# Reshaping a nanobody against a BrnT family toxin

The surface this nanobody covered was an exposed strand of a bacterial BrnT family toxin, together with the helices beside it.

Target sequence: MRFEWDERKRLRNIDKHGLDFRDVFMLFEAPHVIVPSRHSGPEPRSLAIGAIEGRIVTTVFTRRGANRRIISLRSARDDERRHYLQLLS

Starting nanobody: QVQLQESGGGLVQAGGSLRVSCAASGRTLSTHGIAWFRQAPGKEREFLAAMMRKGKELYGDSVRGRFTISRDYAKNSVDLQLDGLRPEDTAVYYCAAVSNYARRISTDLVLYWGQGTQVTVSS

This is the structural model for those sequences.
Amino acid sequence: MRFEWDERKRLRNIDKHGLDFRDVFMLFEAPHVIVPSRHSGPEPRSLAIGAIEGRIVTTVFTRRGANRRIISLRSARDDERRHYLQLLS
Amino acid sequence: QVQLQESGGGLVQAGGSLRVSCAASGRTLSTHGIAWFRQAPGKEREFLAAMMRKGKELYGDSVRGRFTISRDYAKNSVDLQLDGLRPEDTAVYYCAAVSNYARRISTDLVLYWGQGTQVTVSS
């Protein structure tokens, strides 16, 4: 599984959320939940909810063939956290 | 009557890829979640991944970012793409039907099992 992103967006995400897209592989290599996003643009988005170094996080991404394009990476919202914790129970 | 048929198993070299498919009878894919498990010799069946209602995907601990679940609408199947295969991935891979509302998957929640397909990874 390969990842791609806009480099300026990666730097803004670090500034805003303290999370680096370079670490997103950790989420996908551990237990996680993927749900479709409600985004209605021409390219469907998905949410992946999992953990990076003990933090429960959510990444927004699109599928690009074998690649996943990372749009954002942030702390999970309460409902997203509950979905993740239910997977582990 | 629910019937599940796995296909796509076989022999592959380490580092290789396979796609295993679970074809389901009738409307099973619309009324049930479909999960993939595997069983290595001498081990218990372990959960890998599941396709649930509304396109929700669940991934277990053993996947390690190497396996991807998808629905193939043309074949009426739920497929598991197995990438970066290692000899320890050698197992019988089982398709299973579960409640469409399950939030976690374990063997005791399985309603129907497929027959299994053998995946063998050589060094």
């Amino acid at each position: 599984m390969r990842f791609e992103w806009d480099e300026r967006k990666r730097l803004r995400n670090i500034d805003k959320h303290g999370l680096d897209f370079r670490d997103v592989f950790m989420l996908f290599e551990a237990p996680h939940v993927i749900v479709p996003s409600r985004h209605s643009g021409p390219e469907p988005r998905s949410l992946a909810i999992g953990a990076i170094e003990g933090r429960i996080v959510t990444t927004v991404f699109t599928r690009r063939g074998a690649n996943r394009r990372i749009i954002s990476l942030r702390s999970a919202r309460d409902d997203e956290r509950r979905h993740y914790l239910q997977l582990l129970s | 009557q629910v019937q599940l048929q796995e296909s796509g198993g076989g022999l592959v070299q380490a580092g290789g890829s396979l796609r295993v498919s679970c074809a389901a009878s009738g409307r099973t894919l619309s009324t049930h979640g479909i999960a993939w498990f595997r069983q290595a010799p001498g081990k218990e069946r372990e959960f890998l991944a599941a396709m649930m209602r509304k396109g929700k995907e669940l991934y277990g601990d053993s996947v390690r970012g190497r396996f991807t679940i998808s629905r193939d609408y043309a074949k009426n199947s739920v497929d598991l793409q197995l990438d970066g295969l290692r000899p320890e991935d050698t197992a019988v891979y089982y398709c299973a039907a579960v409640s469409n509302y399950a939030r976690r998957i374990s063997t005791d929640l399985v309603l129907y099992w497929g027959q299994g397909t053998q995946v063998t990874v050589s060094s």

Numbering runs sequentially along each chain, not by an antibody scheme. The binder's CDR2 lay along target residues His32 to Pro36, while its CDR3 reached the helix carrying His83 and Gln86. All structures, and all gains and losses in binding, were computed rather than measured. Each step began from the best design so far.

## 1. G55W and Y59H

We began in CDR2, where Gly55 grazed target Ile34 and Pro36, and Tyr59 packed against target His32 and Ile34, sharing a backbone hydrogen bond with His32. The swaps seemed, in the prediction, to diminish affinity greatly. No reliable complex emerged, and either could have been responsible.

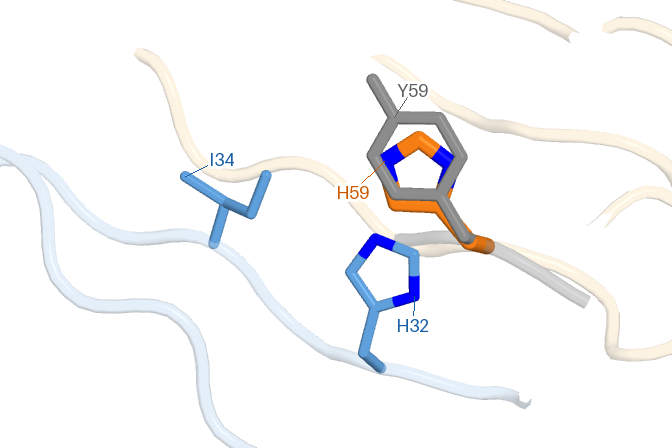
Y59H overlaid on the earlier pose near target His32 and Ile34, with the old side chain gray, the new orange and target residues blue. Each close-up shows one of several predicted models, with close polar atoms joined by dashes; the discussion ignores those that don't recur across predictions.

## 2. K54N and Y101R

Binder Lys54 brushed target Pro36, and Tyr101, in CDR3, had no steady partner. With these swaps, predicted binding went sharply up, and we kept both. Asn54 still only brushed Pro36, Arg101 made no lasting contact, and framework Gly65 lost a backbone bond to target Phe28. The contacts did not explain the gain.

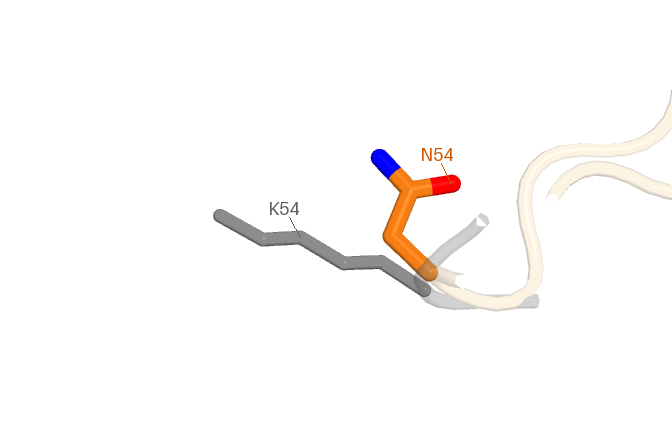
K54N, with no target residue close enough to draw.

## 3. E57M and L58D

Binder Glu57 packed against target Ile34, bonded to its backbone and formed a salt bridge with target Arg63. Its neighbour Leu58 rested on target Val33. Once both were swapped, binding was expected to fall steeply. The model found no dependable pose, perhaps because it had lost a charge pair and gained a charge against a hydrophobic residue.

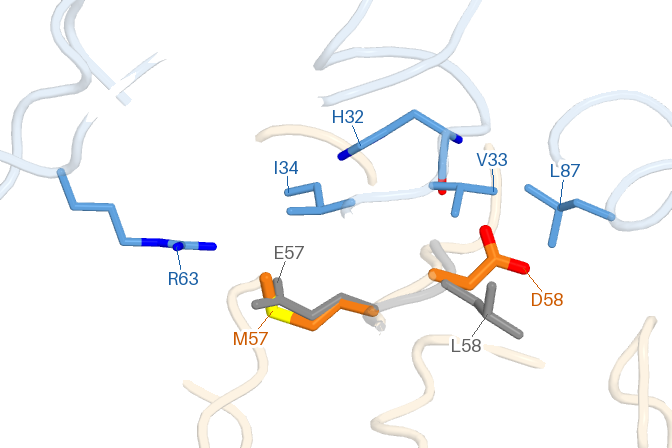
E57M and L58D overlaid on the earlier pose, with target His32, Val33, Ile34, Arg63 and Leu87.

## 4. E57W and R104H

Here the binder exchanged Glu57, the partner of target Arg63, and CDR3's Arg104, which lay against target Ser89. This form performed far worse in the model. It had no convincing placement. The missing salt bridge was a suspect, though the swaps could not be separated.

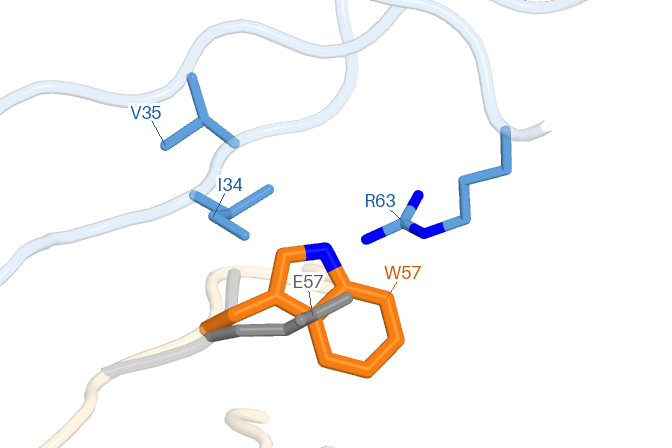
E57W overlaid on the earlier pose, with target Ile34, Val35 and Arg63.

## 5. K56L and Y59W

Binder Lys56 packed against target Val33, Val35 and His83, hydrogen-bonding to the last, while Tyr59 covered target His32 and Ile34. Under these swaps, predicted binding was worse. Leu56 kept the packing without the hydrogen bond, Trp59 kept tyrosine's contacts, and binder Gly65 regained its bond to target Phe28. So little was lost that the cause remained unclear.

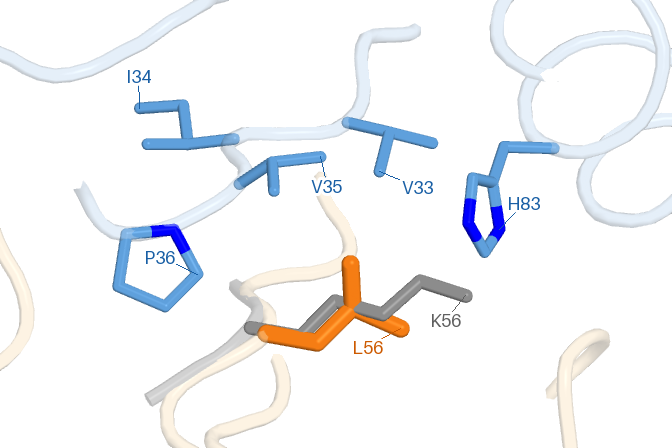
K56L beside target Val33, Ile34, Val35, Pro36 and His83.

## 6. R104E

This swap reversed the charge of binder Arg104, which rested on target Ser89. The binder was now predicted to bind less readily. Glu104 only skimmed target Gln86, Leu87 and Ser89, suggesting that the shorter, acidic side chain settled less well at the helix's end.

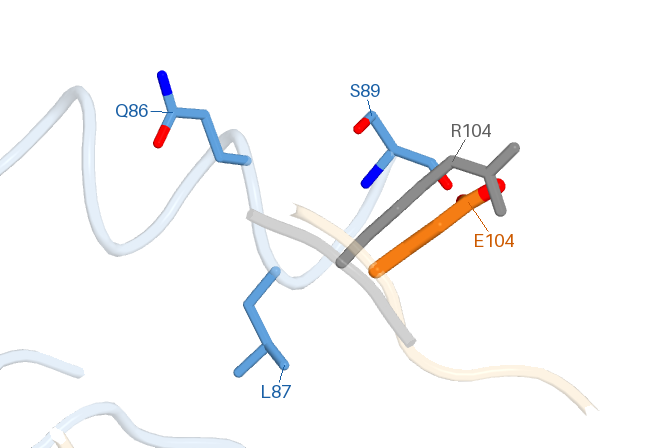
R104E near target Gln86, Leu87 and Ser89.

## 7. E57R

Next, binder Glu57 alone was swapped, at its meeting with target Ile34 and Arg63. Modelled affinity seemed to drop drastically. No trustworthy pose remained. Arginine could not replace the salt bridge, and probably added repulsion by facing Arg63 with a like charge.

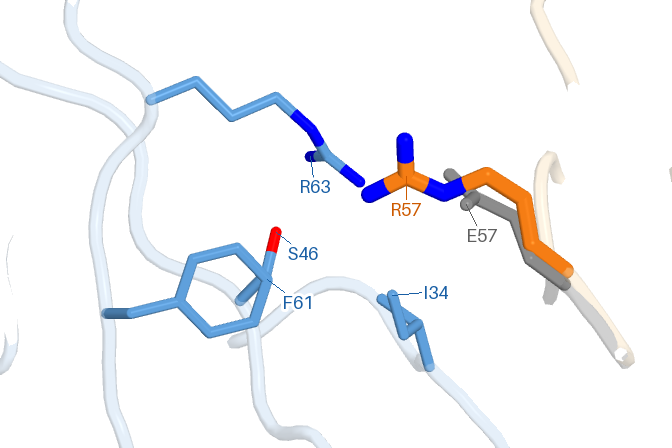
E57R overlaid on the earlier pose, with target Ile34, Ser46, Phe61 and Arg63.

## 8. E57A and R103I

These swaps trimmed binder Glu57, paired with target Arg63, and replaced CDR3's Arg103, which leaned on target Gln86. Computed binding went far down against the best design so far. The complex became uncertain. Alanine was unlikely to clash, which pointed toward the absent acid, although Ile103 may have contributed.

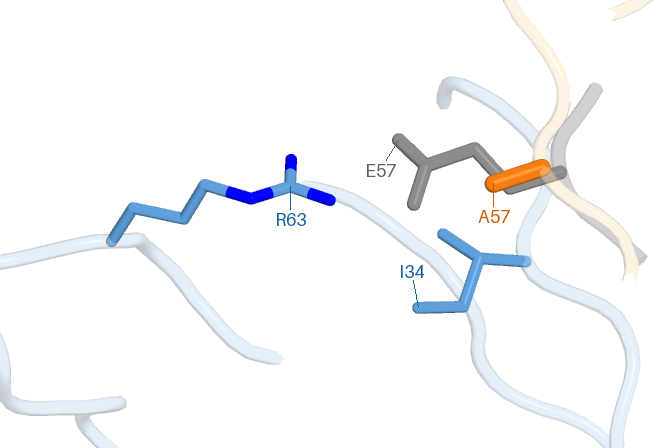
E57A overlaid on the earlier pose, with target Ile34 and Arg63.

## 9. G55M and Y59T

Binder Gly55 lightly touched target Ile34 and Pro36, and Tyr59 spread its ring over target His32 and Ile34. With both swapped, binding was expected to decrease greatly. The model could not place the binder reliably. Threonine was plausibly too small to cover that patch, but methionine's share was unknown.

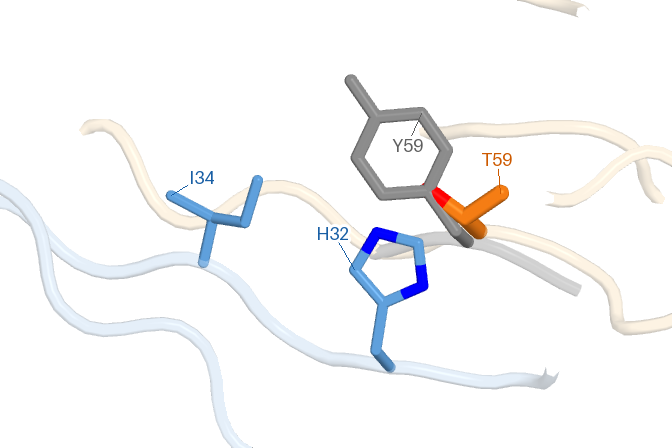
Y59T overlaid on the earlier pose, with target His32 and Ile34.

## 10. Y59R

Now binder Tyr59, lying on target His32 and Ile34, was swapped by itself. The arginine form performed far worse in the prediction. It yielded no credible complex. A flexible, charged chain was probably a poor substitute for a broad ring, particularly with target Arg68 nearby.

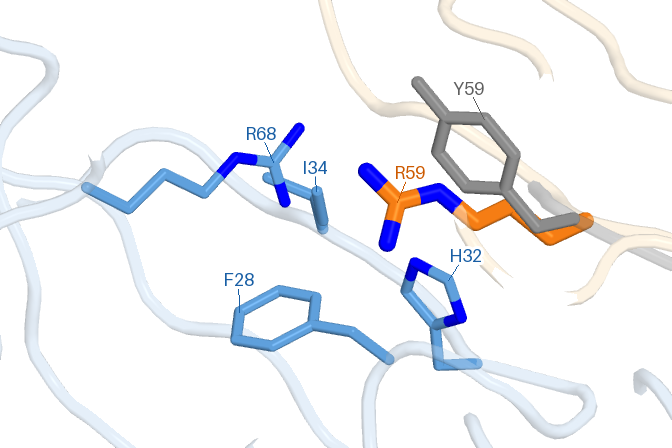
Y59R overlaid on the earlier pose, with target Phe28, His32, Ile34 and Arg68.

## 11. E57M and Y59H

Binder Glu57 and Tyr59 shared backbone bonds with target Ile34 and His32, respectively. Under these swaps, modelled binding was much worse. No firm pose appeared. Both new residues could still make backbone bonds, so their side chains were the likelier trouble.

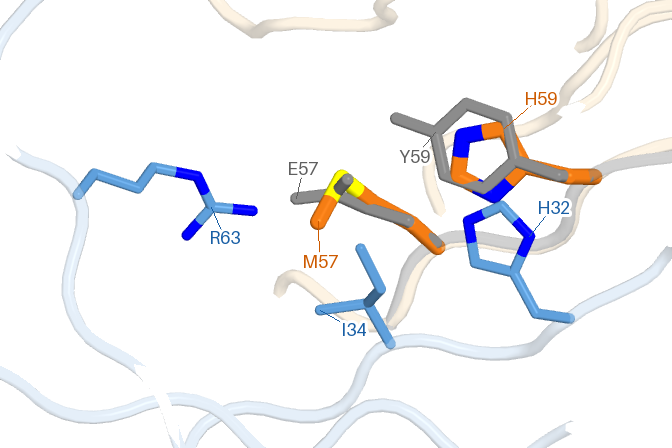
E57M and Y59H overlaid on the earlier pose, with target His32, Ile34 and Arg63.

## 12. G55L

This swap added bulk at binder Gly55, which hardly reached target Ile34 and Pro36. The binder was predicted to bind about as before, and we retained glycine. Leu55 made the same glancing contacts, suggesting room for a side chain but little hydrophobic surface to bury.

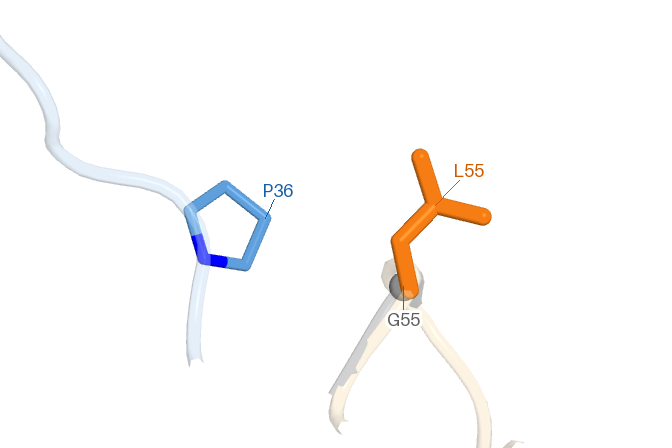
G55L near target Pro36.

## 13. G55D and Y59L

An acid replaced binder Gly55, on the fringe of target Ile34 and Pro36, and leucine replaced Tyr59, over target His32 and Ile34. Together they seemed to diminish computed affinity severely. The pose was unresolved, and this step alone could not apportion blame.

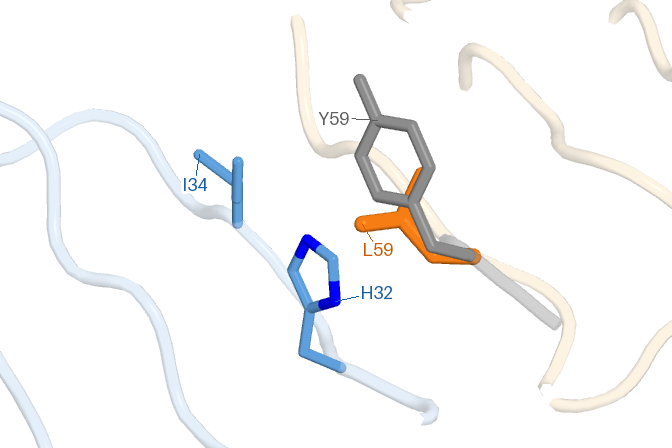
Y59L, from the double swap, overlaid on the earlier pose with target His32 and Ile34.

## 14. Y59L

We then saw leucine alone replace binder Tyr59 against target His32 and Ile34. Predicted binding went far down. Again no reliable complex formed, so this swap sufficed to account for the previous result. Hydrophobicity without the broad ring was apparently not enough.

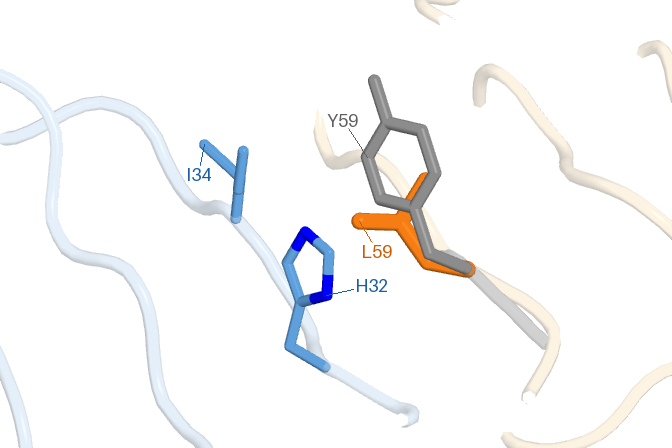
Y59L overlaid on the earlier pose, with target His32 and Ile34.

## 15. G55D

The other half of that pair changed only binder Gly55, beside target Ile34 and Pro36. With aspartate there, binding was expected to increase, and we carried it forward. The contacts stayed faint and offered no explanation. A helpful swap had evidently been masked by its companion in step 13.

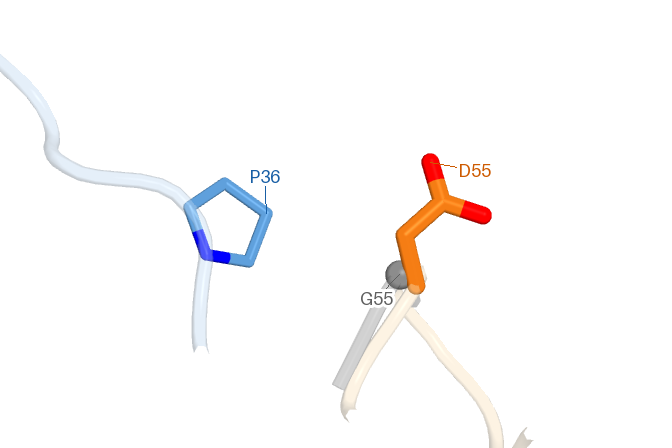
G55D near target Pro36.

## 16. K56I and S99D

Binder Lys56 now packed against target Val33 and Val35 and hydrogen-bonded to His83, while CDR3's Ser99 had no steady contact. The swapped form performed better in the model, and both changes stayed.

Ile56 packed against target Val35 and His83, and Asp99 found no stable partner. Meanwhile, binder Arg103 gained packing and a hydrogen bond with His83, plus a backbone bond with target Leu87. That closer CDR3 engagement may have explained the gain, though neither swap could be credited alone.

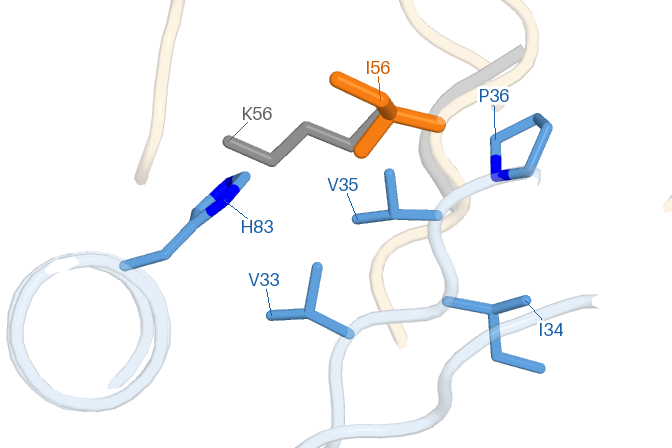
K56I beside target Val33, Ile34, Val35, Pro36 and His83.

## 17. E57Y

Binder Glu57 still held target Ile34 and Arg63 when tyrosine replaced it. Under this swap, predicted binding was far worse. Tyr57 preserved both contacts with Ile34, and binder Asp55 settled against target Pro36. However, the salt bridge vanished, as did binder Arg103's hydrogen bond to target His83. Packing apparently could not compensate for the charge pair.

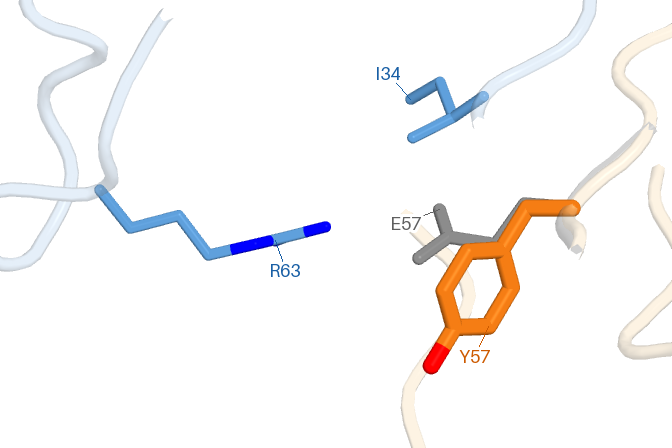
E57Y beside target Ile34 and Arg63.

## 18. D55F and L58N

Binder Asp55 skimmed target Ile34 and Pro36, and Leu58 sat on target Val33. After these swaps, the binder was expected to bind far less readily. No dependable pose survived. As in step 3, a polar residue faced Val33, a plausible cause, although giving up Asp55 may also have mattered.

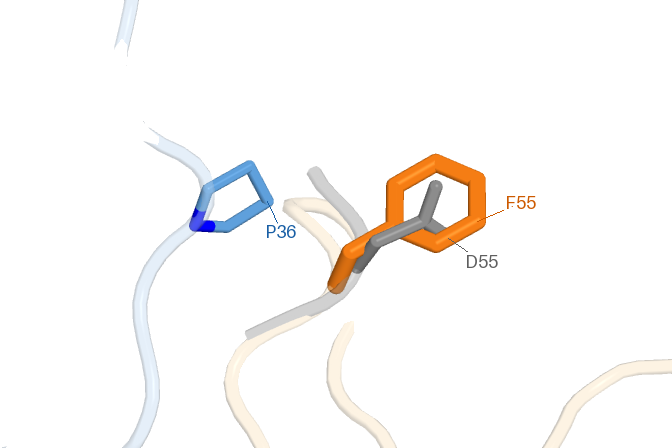
D55F overlaid on the earlier pose near target Pro36.

## What this target wanted

The overall best came from step 16 and carried K54N, G55D, K56I, S99D and Y101R. Its interface was modelled with confidence, and its predicted binding far exceeded the starting design's.

Final sequence: QVQLQESGGGLVQAGGSLRVSCAASGRTLSTHGIAWFRQAPGKEREFLAAMMRNDIELYGDSVRGRFTISRDYAKNSVDLQLDGLRPEDTAVYYCAAVDNRARRISTDLVLYWGQGTQVTVSS

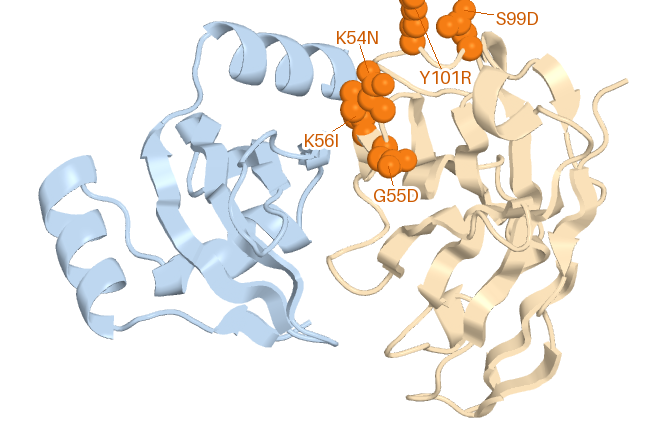
The final complex, with the target pale blue, the binder pale orange and side chains differing from the start as orange spheres.

The predictions favored a CDR2 paired with the target's strand through the backbones of binder Glu57 and Tyr59. Position 57 called for glutamate opposite target Arg63, and position 59 for tyrosine over target His32 and Ile34. Every variant replacing either fared worse, although only the one with tryptophan at 59 kept a clear pose without that tyrosine. Between them, hydrophobic Leu58 suited target Val33, on evidence from paired swaps only.

Around that core, the models favored Asp55 and, alongside Asp99, Ile56 against target Val35 and His83. In CDR3, Arg103 engaged target His83, Gln86 and Leu87, and Arg104 rested on Ser89. Asn54 and Arg101 helped as a pair despite scarcely meeting the target.

The predictions argued against neutral or positive residues at binder position 57, smaller or charged ones at 59, glutamate at 104 and, more tentatively, polar residues at 58.